User: A helical surface that mixes greasy patches with charged side chains poses a chemical problem: a binder has to cover the first without stranding the second away from water. How does that play out on the HTH tetR-type domain-containing protein from Pseudovibrio, with an 89-residue minibinder?

The target sequence is: MTEMPFKRARSPQAKARRADDLLKAAATILDQQGVEEVTLTRIAARAGVVKSNVYRYFESREEILLRVLLSDLALMLDALEQTVQAPISPRRTAELLADGFASKPRVCLLLTDLAPTLERNIGSEKLRELKRMFLQALDRATAVLHCAQPEIKLPGCERIVMAINALVAGLWPMTHPGPVLERVQSEAEFARLRSDFQEALTQNIHALLLGAEAYRS

The starting binder is: DEKEKLIIEAFRIFSRYRERFRKLAKEYLEKGGDERVVLYLLAMQQVLEFAFFNIASKPNATPEDLKRYLRIFKILMESYFKQLEEEIR

Backbone model:
């Protein structure tokens, strides 16, 4: 019989599994209820632990959400690296990237909501660790883009990857509006400003790819 | 309500800048300019517009935050226009 009272993780593997369970709980709350409903209290309740136990693994809800984002980005990059192994057209590259984001609404939501809070609510040591993980993701994305588009030099690829993050963060709220923006967009004067997220993202990425080397030259 | 008025004003500002860019881009291309530069700057204009709506979507963004961003947007767009105008010469 291995029924144990809820207790602390003792091995590095058991601690890692417990941390992963908490991240899965957060992701589930996010998917079902939205980012504002992700609280340490609700994460603890869903995982069947007390709130103080969550703090043994993570400093804040912001850290948990950033780690969910980083995990999702890593999976997206794994898939992109498997798919992109030789040059493809700029149009196909734009479609592939836009399809990747469109299939991952959680990533889009987190990119929208977390960018302003990354530096404000996380201690400096933990923020340094998370920033290193984001830099690794940026380097991987830059390399995949360069593989798809070898005519674009690596600095240009990096600028485009950074621009794509801004496009997603801006476009997602535009195409998934809150009450104020929805009221404005419902007016006939502004109706043509409504757009499909995937289509708009594809068009913008494609334009960036076509012009990347010409603008600064 | 004040935020709503600013969002409406932003849509109108963005529409005016799109039309100005369209006219300038047409002249630039007619003078032998590189179409890829036009495409790149169109995409950058959309990045700036979407960044505004990201800010506007935040519950804690104030009307002053939105006004400040619209000023920055105008400054950046005027810089892009100036660069294209210089290349037309």
């Amino acid at each position: 019989m291995t029924e144990m009272p809820f207790k602390r993780a003792r091995s590095p593997q058991a601690k890692a599994r417990r941390a992963d369970d908490l991240l899965k709980a957060a992701a589930t709350i996010l998917d079902q209820q939205g980012v504002e409903e992700v609280t340490l209290t609700r994460i603890a309740a869903r995982a069947g632990v007390v709130k103080s136990n969550v703090y043994r693994y993570f400093e804040s809800r912001e850290e948990i959400l950033l780690r969910v984002l980083l995990s999702d980005l890593a999976l997206m990059l794994d898939a992109l690296e498997q798919t992109v192994q030789a040059p493809i057209s700029p149009r196909r590259t734009a479609e592939l990237l836009a399809d990747g984001f469109a299939s991952k609404p959680r990533v889009c939501l987190l990119l929208t909501d977390l960018a302003p809070t990354l530096e404000r609510n996380i201690g400096s040591e933990k923020l340094r660790e998370l920033k290193r993980m984001f830099l690794q993701a940026l380097d991987r994305a830059t390399a995949v883009l360069h593989c798809a588009q070898p005519e674009i030099k690596l600095p240009g690829c990096e600028r485009i990857v950074m621009a794509i993050n801004a496009l997603v963060a801006g476009l997602w709220p535009m195409t998934h509006p809150g009450p104020v923006l929805e009221r404005v967009q419902s007016e006939a004067e502004f109706a043509r400003l409504r757009s499909d997220f995937q289509e708009a993202l594809t068009q913008n990425i494609h334009a960036l790819l076509l012009g990347a080397e010409a603008y600064r030259s | 309500d004040e935020k709503e008025k600013l969002i409406i004003e932003a849509f109108r500002i963005f529409s005016r800048y799109r039309e100005r860019f369209r006219k300038l881009a047409k002249e630039y291309l007619e003078k032998g300019g590189d179409e890829r530069v036009v495409l790149y700057l169109l995409a950058m204009q959309q990045v700036l517009e979407f960044a505004f709506f990201n800010i506007a979507s935040k519950p804690n963004a104030t009307p002053e935050d939105l006004k400040r961003y619209l000023r920055i947007f105008k400054i950046l767009m005027e810089s892009y226009f100036k660069q294209l105008e210089e290349e037309i010469r």

Reply: We can follow it mutant by mutant, comparing each with the parent, the best design up to that point. All structures and outcomes here are a model's predictions, plausible but unconfirmed by measurement. The starting binder has no reliably modelled position on the target.

User: What does V37M do, in the binder's second helix?

Reply: It underperforms in silico. Methionine is longer and more flexible than valine, but neither design docks convincingly, so no contact explains the decline.

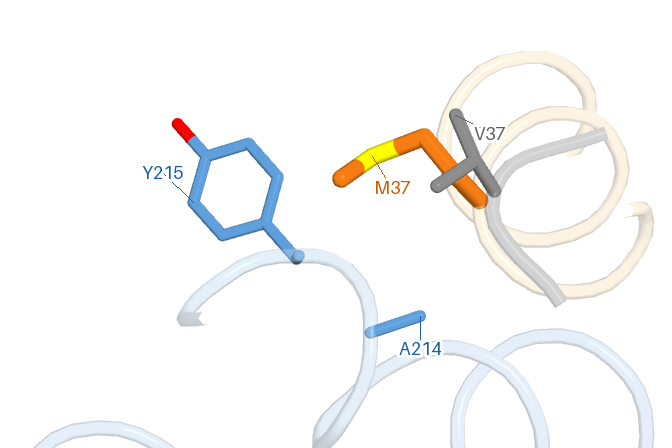
V37M near target Ala214 and Tyr215, with the old side chain gray, the new one orange and target residues blue. Here and below, any dashes link polar atoms that lie close in one sampled model; the text goes by what most predictions agree on, which may be fewer bonds.

User: And Y40R, about a turn along?

Reply: Predicted affinity decreases. An aromatic ring gives way to a flexible, charged chain, though with the placement still uncertain, the cause is unclear.

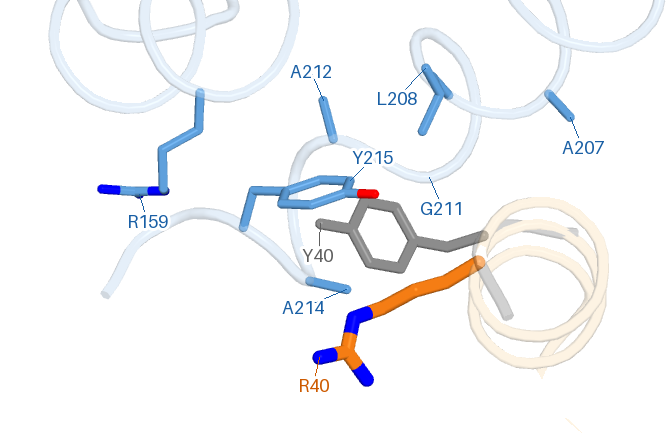
Y40R with target residues including Leu208, Gly211 and Tyr215.

User: What about F50H, further down that helix?

Reply: This also underperforms the parent in silico. Histidine keeps a ring while adding polarity, and the binder still finds no dependable orientation.

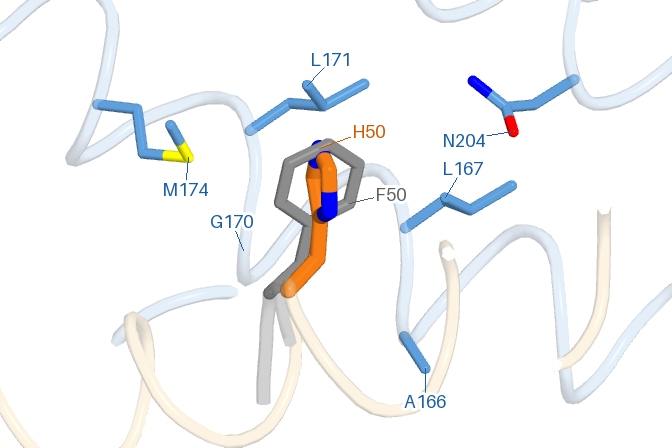
F50H with target residues including Leu167, Gly170 and Met174.

User: How does V47P fare?

Reply: Predicted affinity goes down. Proline lacks a backbone amide hydrogen and tends to kink helices, so the fold may suffer. There is no trustworthy interface to inspect.

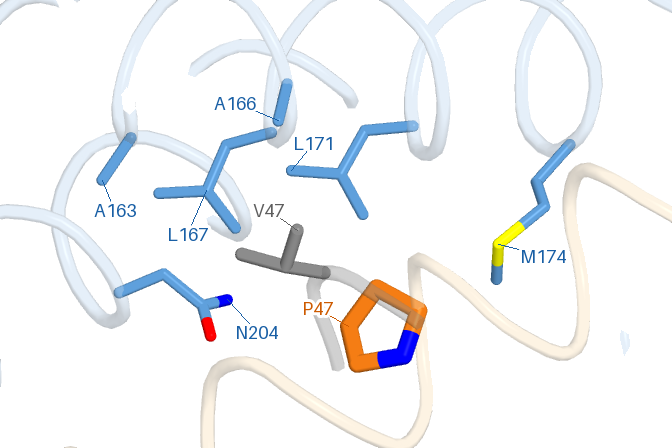
V47P with target residues including Ala163, Ala166 and Leu167.

User: What happens with F11V+Q46W, in the first and second helices?

Reply: The pair underperforms in silico. One side chain shrinks and the other grows, the docking remains unresolved, and their effects cannot be separated.

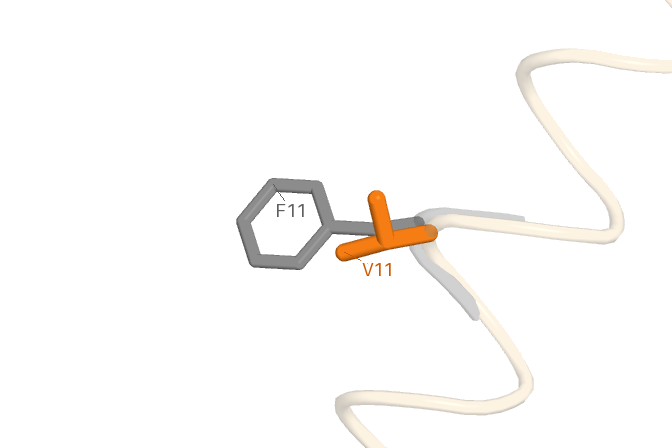
F11V, with the old binder laid onto the new pose and no target residue close enough to draw.

User: And R36L, early in the second helix?

Reply: Predicted affinity decreases. Leucine removes a positive charge, but without a credible complex there is no lost partner to point to. The starting binder remains the parent.

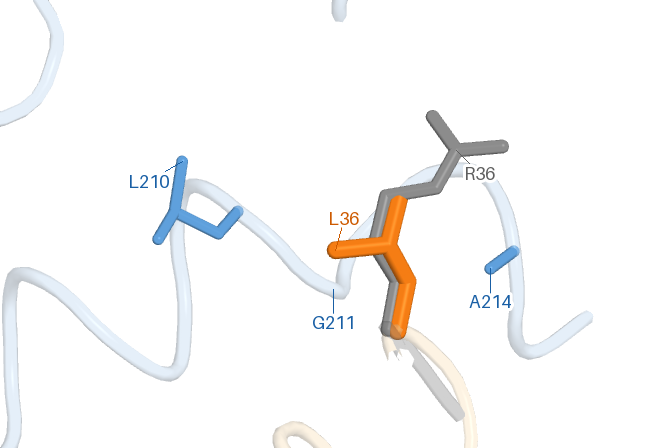
R36L near target Leu210, Gly211 and Ala214.

User: What does E87R do, near the end of the third helix?

Reply: It outperforms the parent in silico by a wide margin. The binder now settles into a defined position, with its Arg87 hydrogen-bonding to the backbone of target Tyr215. Arginine can donate to a backbone carbonyl, which glutamate cannot, and this may anchor the binder near the end of the target chain. E87R is carried forward.

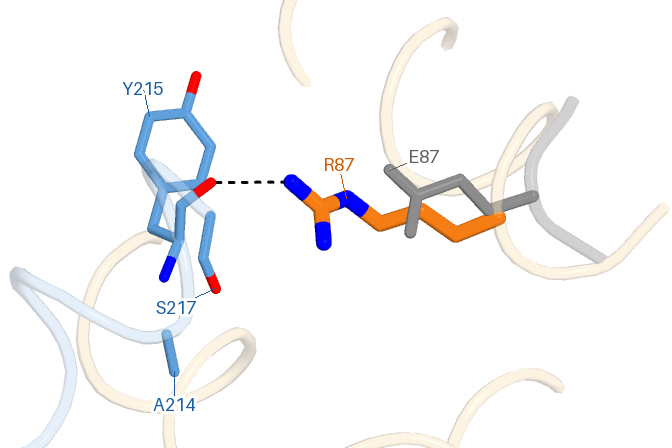
E87R beside target Ala214, Tyr215 and Ser217.

User: How about I8K, in the first helix?

Reply: Predicted affinity increases sharply. Binder Ile8 rests against target Val184 and Phe190; lysine keeps both contacts and adds a salt bridge to target Glu187. It probably suits this border because its hydrocarbon stem covers the greasy patch while its tip reaches the acid.

Elsewhere, binder Phe53 picks up target Leu193, binder Phe11 leaves target Leu181 and Val184, and binder Arg12 comes off target Phe190. The parent now carries I8K+E87R.

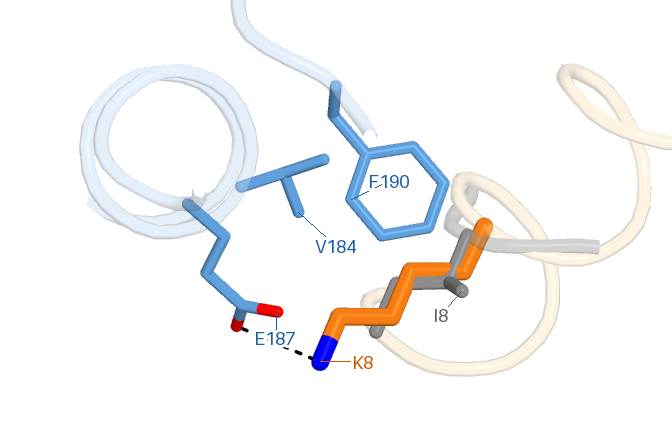
I8K with target Val184, Glu187 and Phe190.

User: What comes of F53V, late in the second helix?

Reply: Predicted affinity is essentially unchanged. Binder Phe53 touches target Met174, Leu181 and Leu193, whereas valine keeps Met174 and meets Gly170 and Pro173. Binder Phe11 now reaches target Met174, Leu181 and Val184, perhaps compensating for the missing ring. The parent keeps Phe53.

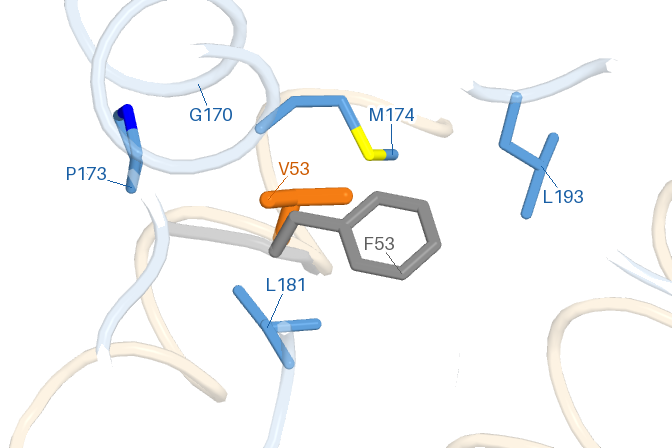
F53V with target Gly170, Pro173, Met174, Leu181 and Leu193.

User: And L41K, in the same helix?

Reply: It underperforms badly in silico. Binder Leu41 lies against target Tyr215, which lysine only grazes, and binder Arg87 loses its hydrogen bond to that tyrosine's backbone. A new salt bridge from binder Lys58 to target Asp113 does not make up the difference. Leucine's nonpolar packing seems to hold this corner together, so it stays.

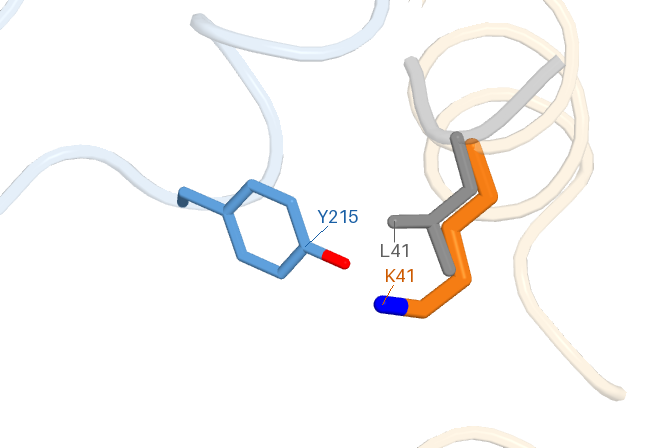
L41K beside target Tyr215.

User: What does Q83N do, in the third helix?

Reply: It performs about level with the parent in silico. Binder Gln83 hydrogen-bonds to target Tyr215, while the shorter asparagine simply leans on it. That bond appears dispensable, and the mutation is not kept.

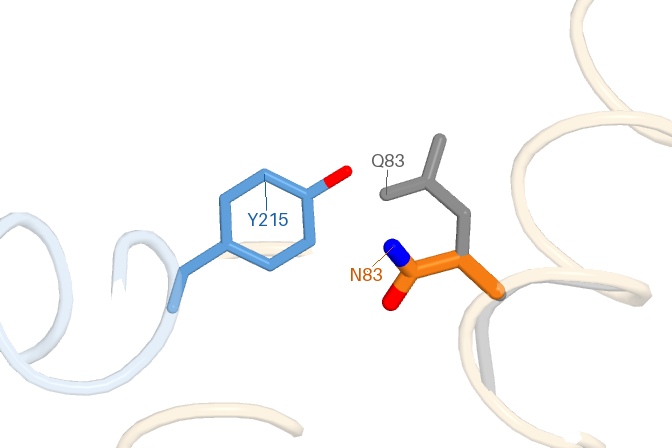
Q83N next to target Tyr215.

User: And E27I, toward the end of the first helix?

Reply: Predicted affinity holds steady. Neither side chain makes lasting contact with the target, which likely explains the indifference. Binder Arg87 gains some packing against target Tyr215, but the parent stands.

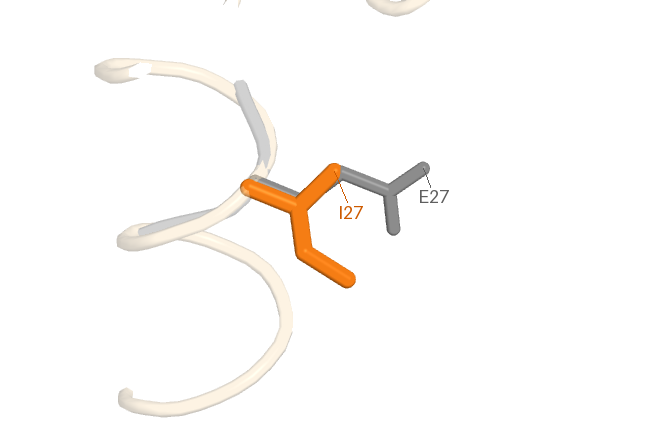
E27I, with no target residue near enough to draw.

User: How does R12Y+N54Y do, across the first two helices?

Reply: The double mutant underperforms in silico. Binder Arg12 forms a salt bridge with target Glu189; tyrosine substitutes a hydrogen bond and touches target Phe190. Binder Asn54 hydrogen-bonds to the backbones of target Thr112 and Ala169, where tyrosine offers only packing. Binder Ile7 also gains target Leu181, while binder Glu4 loses target Val180.

Both mutations trade specific polar interactions for bulk, so either could be responsible. Neither is retained.

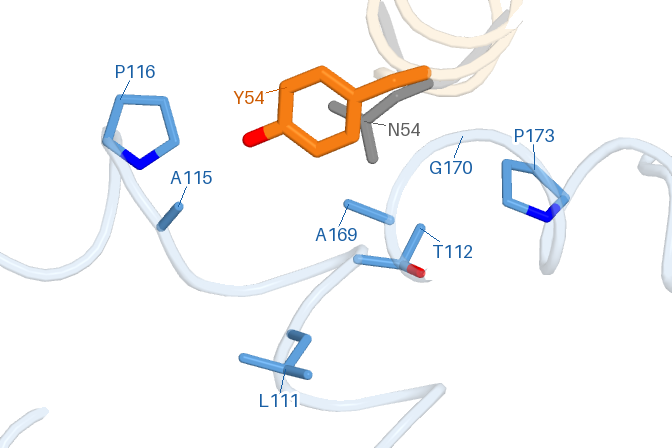
N54Y with target residues including Thr112, Ala169 and Pro173.

User: What about Y40W+Q83W, in the second and third helices?

Reply: Predicted affinity decreases steeply. Binder Tyr40 sits against target Leu208, Gly211, Ala212 and Tyr215, and tryptophan keeps these while adding Ile160. Binder Trp83 replaces glutamine's hydrogen bond to target Tyr215 with packing, and bonds to the backbone of target Arg216.

However, binder Met44 loses target Leu208, and binder Arg87 again loses its backbone hydrogen bond. The larger rings may crowd out their neighbours, though neither can be blamed alone. The parent is unchanged.

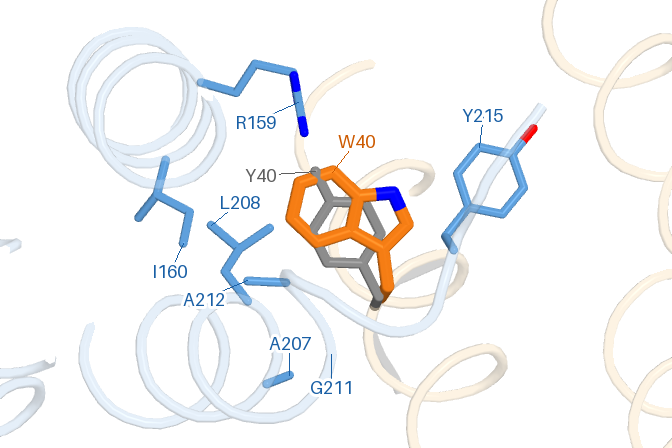
Y40W with target residues including Ile160, Leu208, Gly211 and Tyr215.

User: And Q46N+F50S, both in the second helix?

Reply: This pair outperforms the parent in silico. Binder Gln46 only touches target Asn204, while asparagine also hydrogen-bonds to it. Binder Phe50 contacts target Leu167, Gly170, Leu171 and Met174, and serine retains just Gly170.

The new bond may outweigh the lost packing, or the smaller side chains may let the helix seat more comfortably. The credit cannot be divided, and the earlier F50H result cautions against assuming that polarity at 50 helps by itself. Both mutations join the parent.

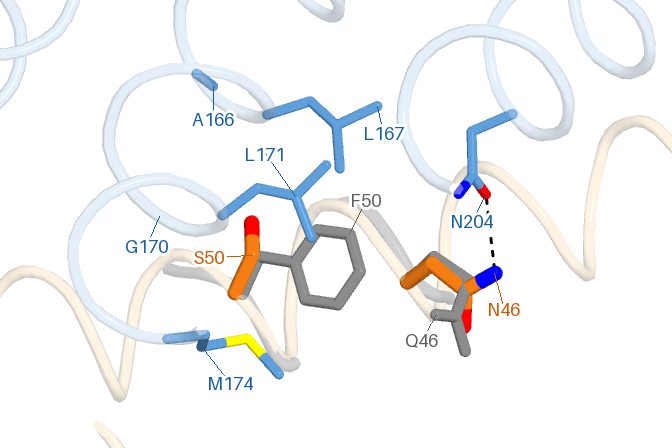
Q46N+F50S with target residues including Leu167, Gly170, Met174 and Asn204.

User: What does R22Q+Q83D do, in the first and third helices?

Reply: Predicted affinity stays about the same. Binder position 22 has no persistent target partner either way. Binder Asp83 keeps the hydrogen bond to target Tyr215 but gives up glutamine's packing. As with Q83N, the position seems tolerant of shorter polar residues. The pair is not adopted.

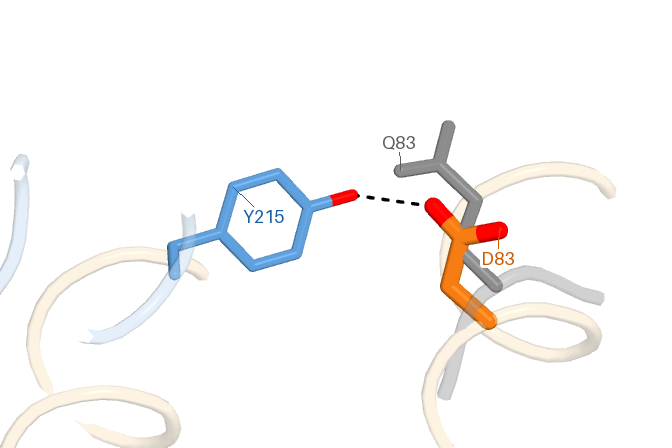
Q83D beside target Tyr215.

User: How about K8L+R36H, in the first and second helices?

Reply: It underperforms heavily in silico. Binder Leu8 still covers target Val184 and Phe190 but cannot form the salt bridge to Glu187. Binder Arg36 lies along target Leu210 and Ala214; histidine loses Ala214, keeps Leu210 and bonds to its backbone.

The first helix's other contacts shift too: binder Phe11 returns to target Leu181 and Val184, and binder Arg12 to target Phe190, as with Ile8. Given the I8K result, the lost salt bridge is a likely contributor, although R36H may share the blame. Both are set aside.

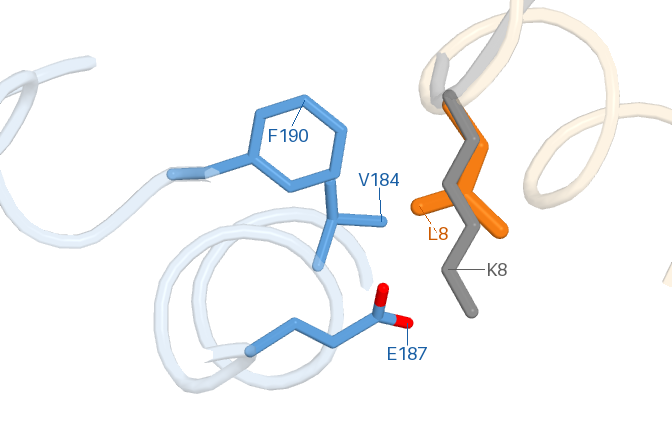
K8L with target Val184, Glu187 and Phe190.

User: And K58N, in the loop after the second helix?

Reply: In silico it roughly matches the parent. Binder Lys58 hydrogen-bonds to the backbone of target Thr112, while asparagine merely brushes target Ala115 and Thr117. This peripheral bond seems to add little, and Lys58 remains.

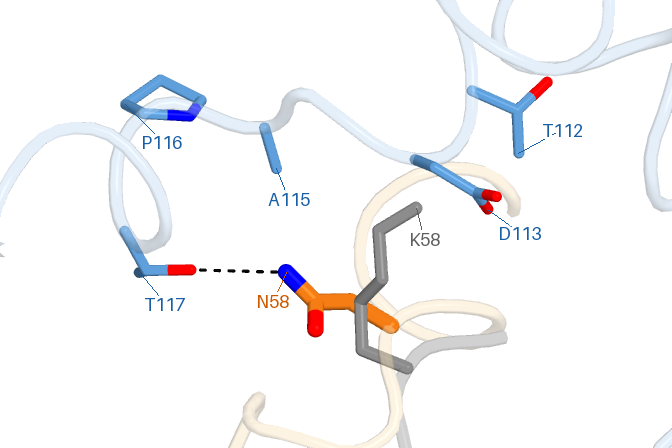
K58N with target residues including Thr112, Ala115 and Thr117.

User: Which design comes out best overall?

Reply: The one carrying I8K+Q46N+F50S+E87R. It far outperforms the starting binder in silico and has a confidently modelled interface.

Its sequence is: DEKEKLIKEAFRIFSRYRERFRKLAKEYLEKGGDERVVLYLLAMQNVLESAFFNIASKPNATPEDLKRYLRIFKILMESYFKQLEERIR

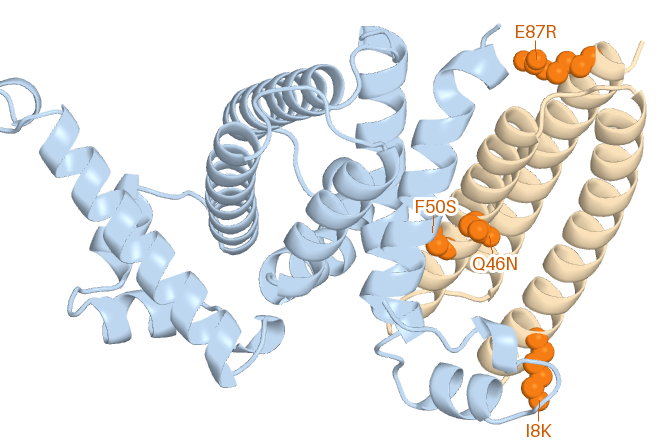
The whole final complex, with the target pale blue, the binder pale orange and side chains that differ from the start as orange spheres.

User: So what does this target want from a binder?

Reply: The predictions favor a largely nonpolar second helix flanked by well-placed positive charges. The clearest gains come from binder Arg87, a long hydrogen-bond donor reaching the backbone of target Tyr215, and binder Lys8, which covers target Val184 and Phe190 while pairing with Glu187.

Between them, binder Tyr40 and Leu41 supply aromatic and aliphatic packing against target Tyr215, with binder Ala43, Met44 and Val47 covering target Leu208 and Leu167. Smaller polar residues are favored as a pair at binder 46 and 50, facing target Asn204 and Gly170. Binder Arg12, paired with target Glu189, and binder Asn54, bonded to the target backbone, look worth keeping, though they are only changed together.

There is more freedom at binder 22, 27 and 58, while 53 accepts either phenylalanine or valine, and 83 accepts shorter polar residues. The predictions disfavor arginine at 40, lysine at 41, proline at 47, a purely hydrophobic residue at 8, and paired tryptophans at 40 and 83. Both steep predicted declines from changes around target Tyr215 coincide with the loss of binder Arg87's hydrogen bond, so that is the contact to watch when altering its neighbours.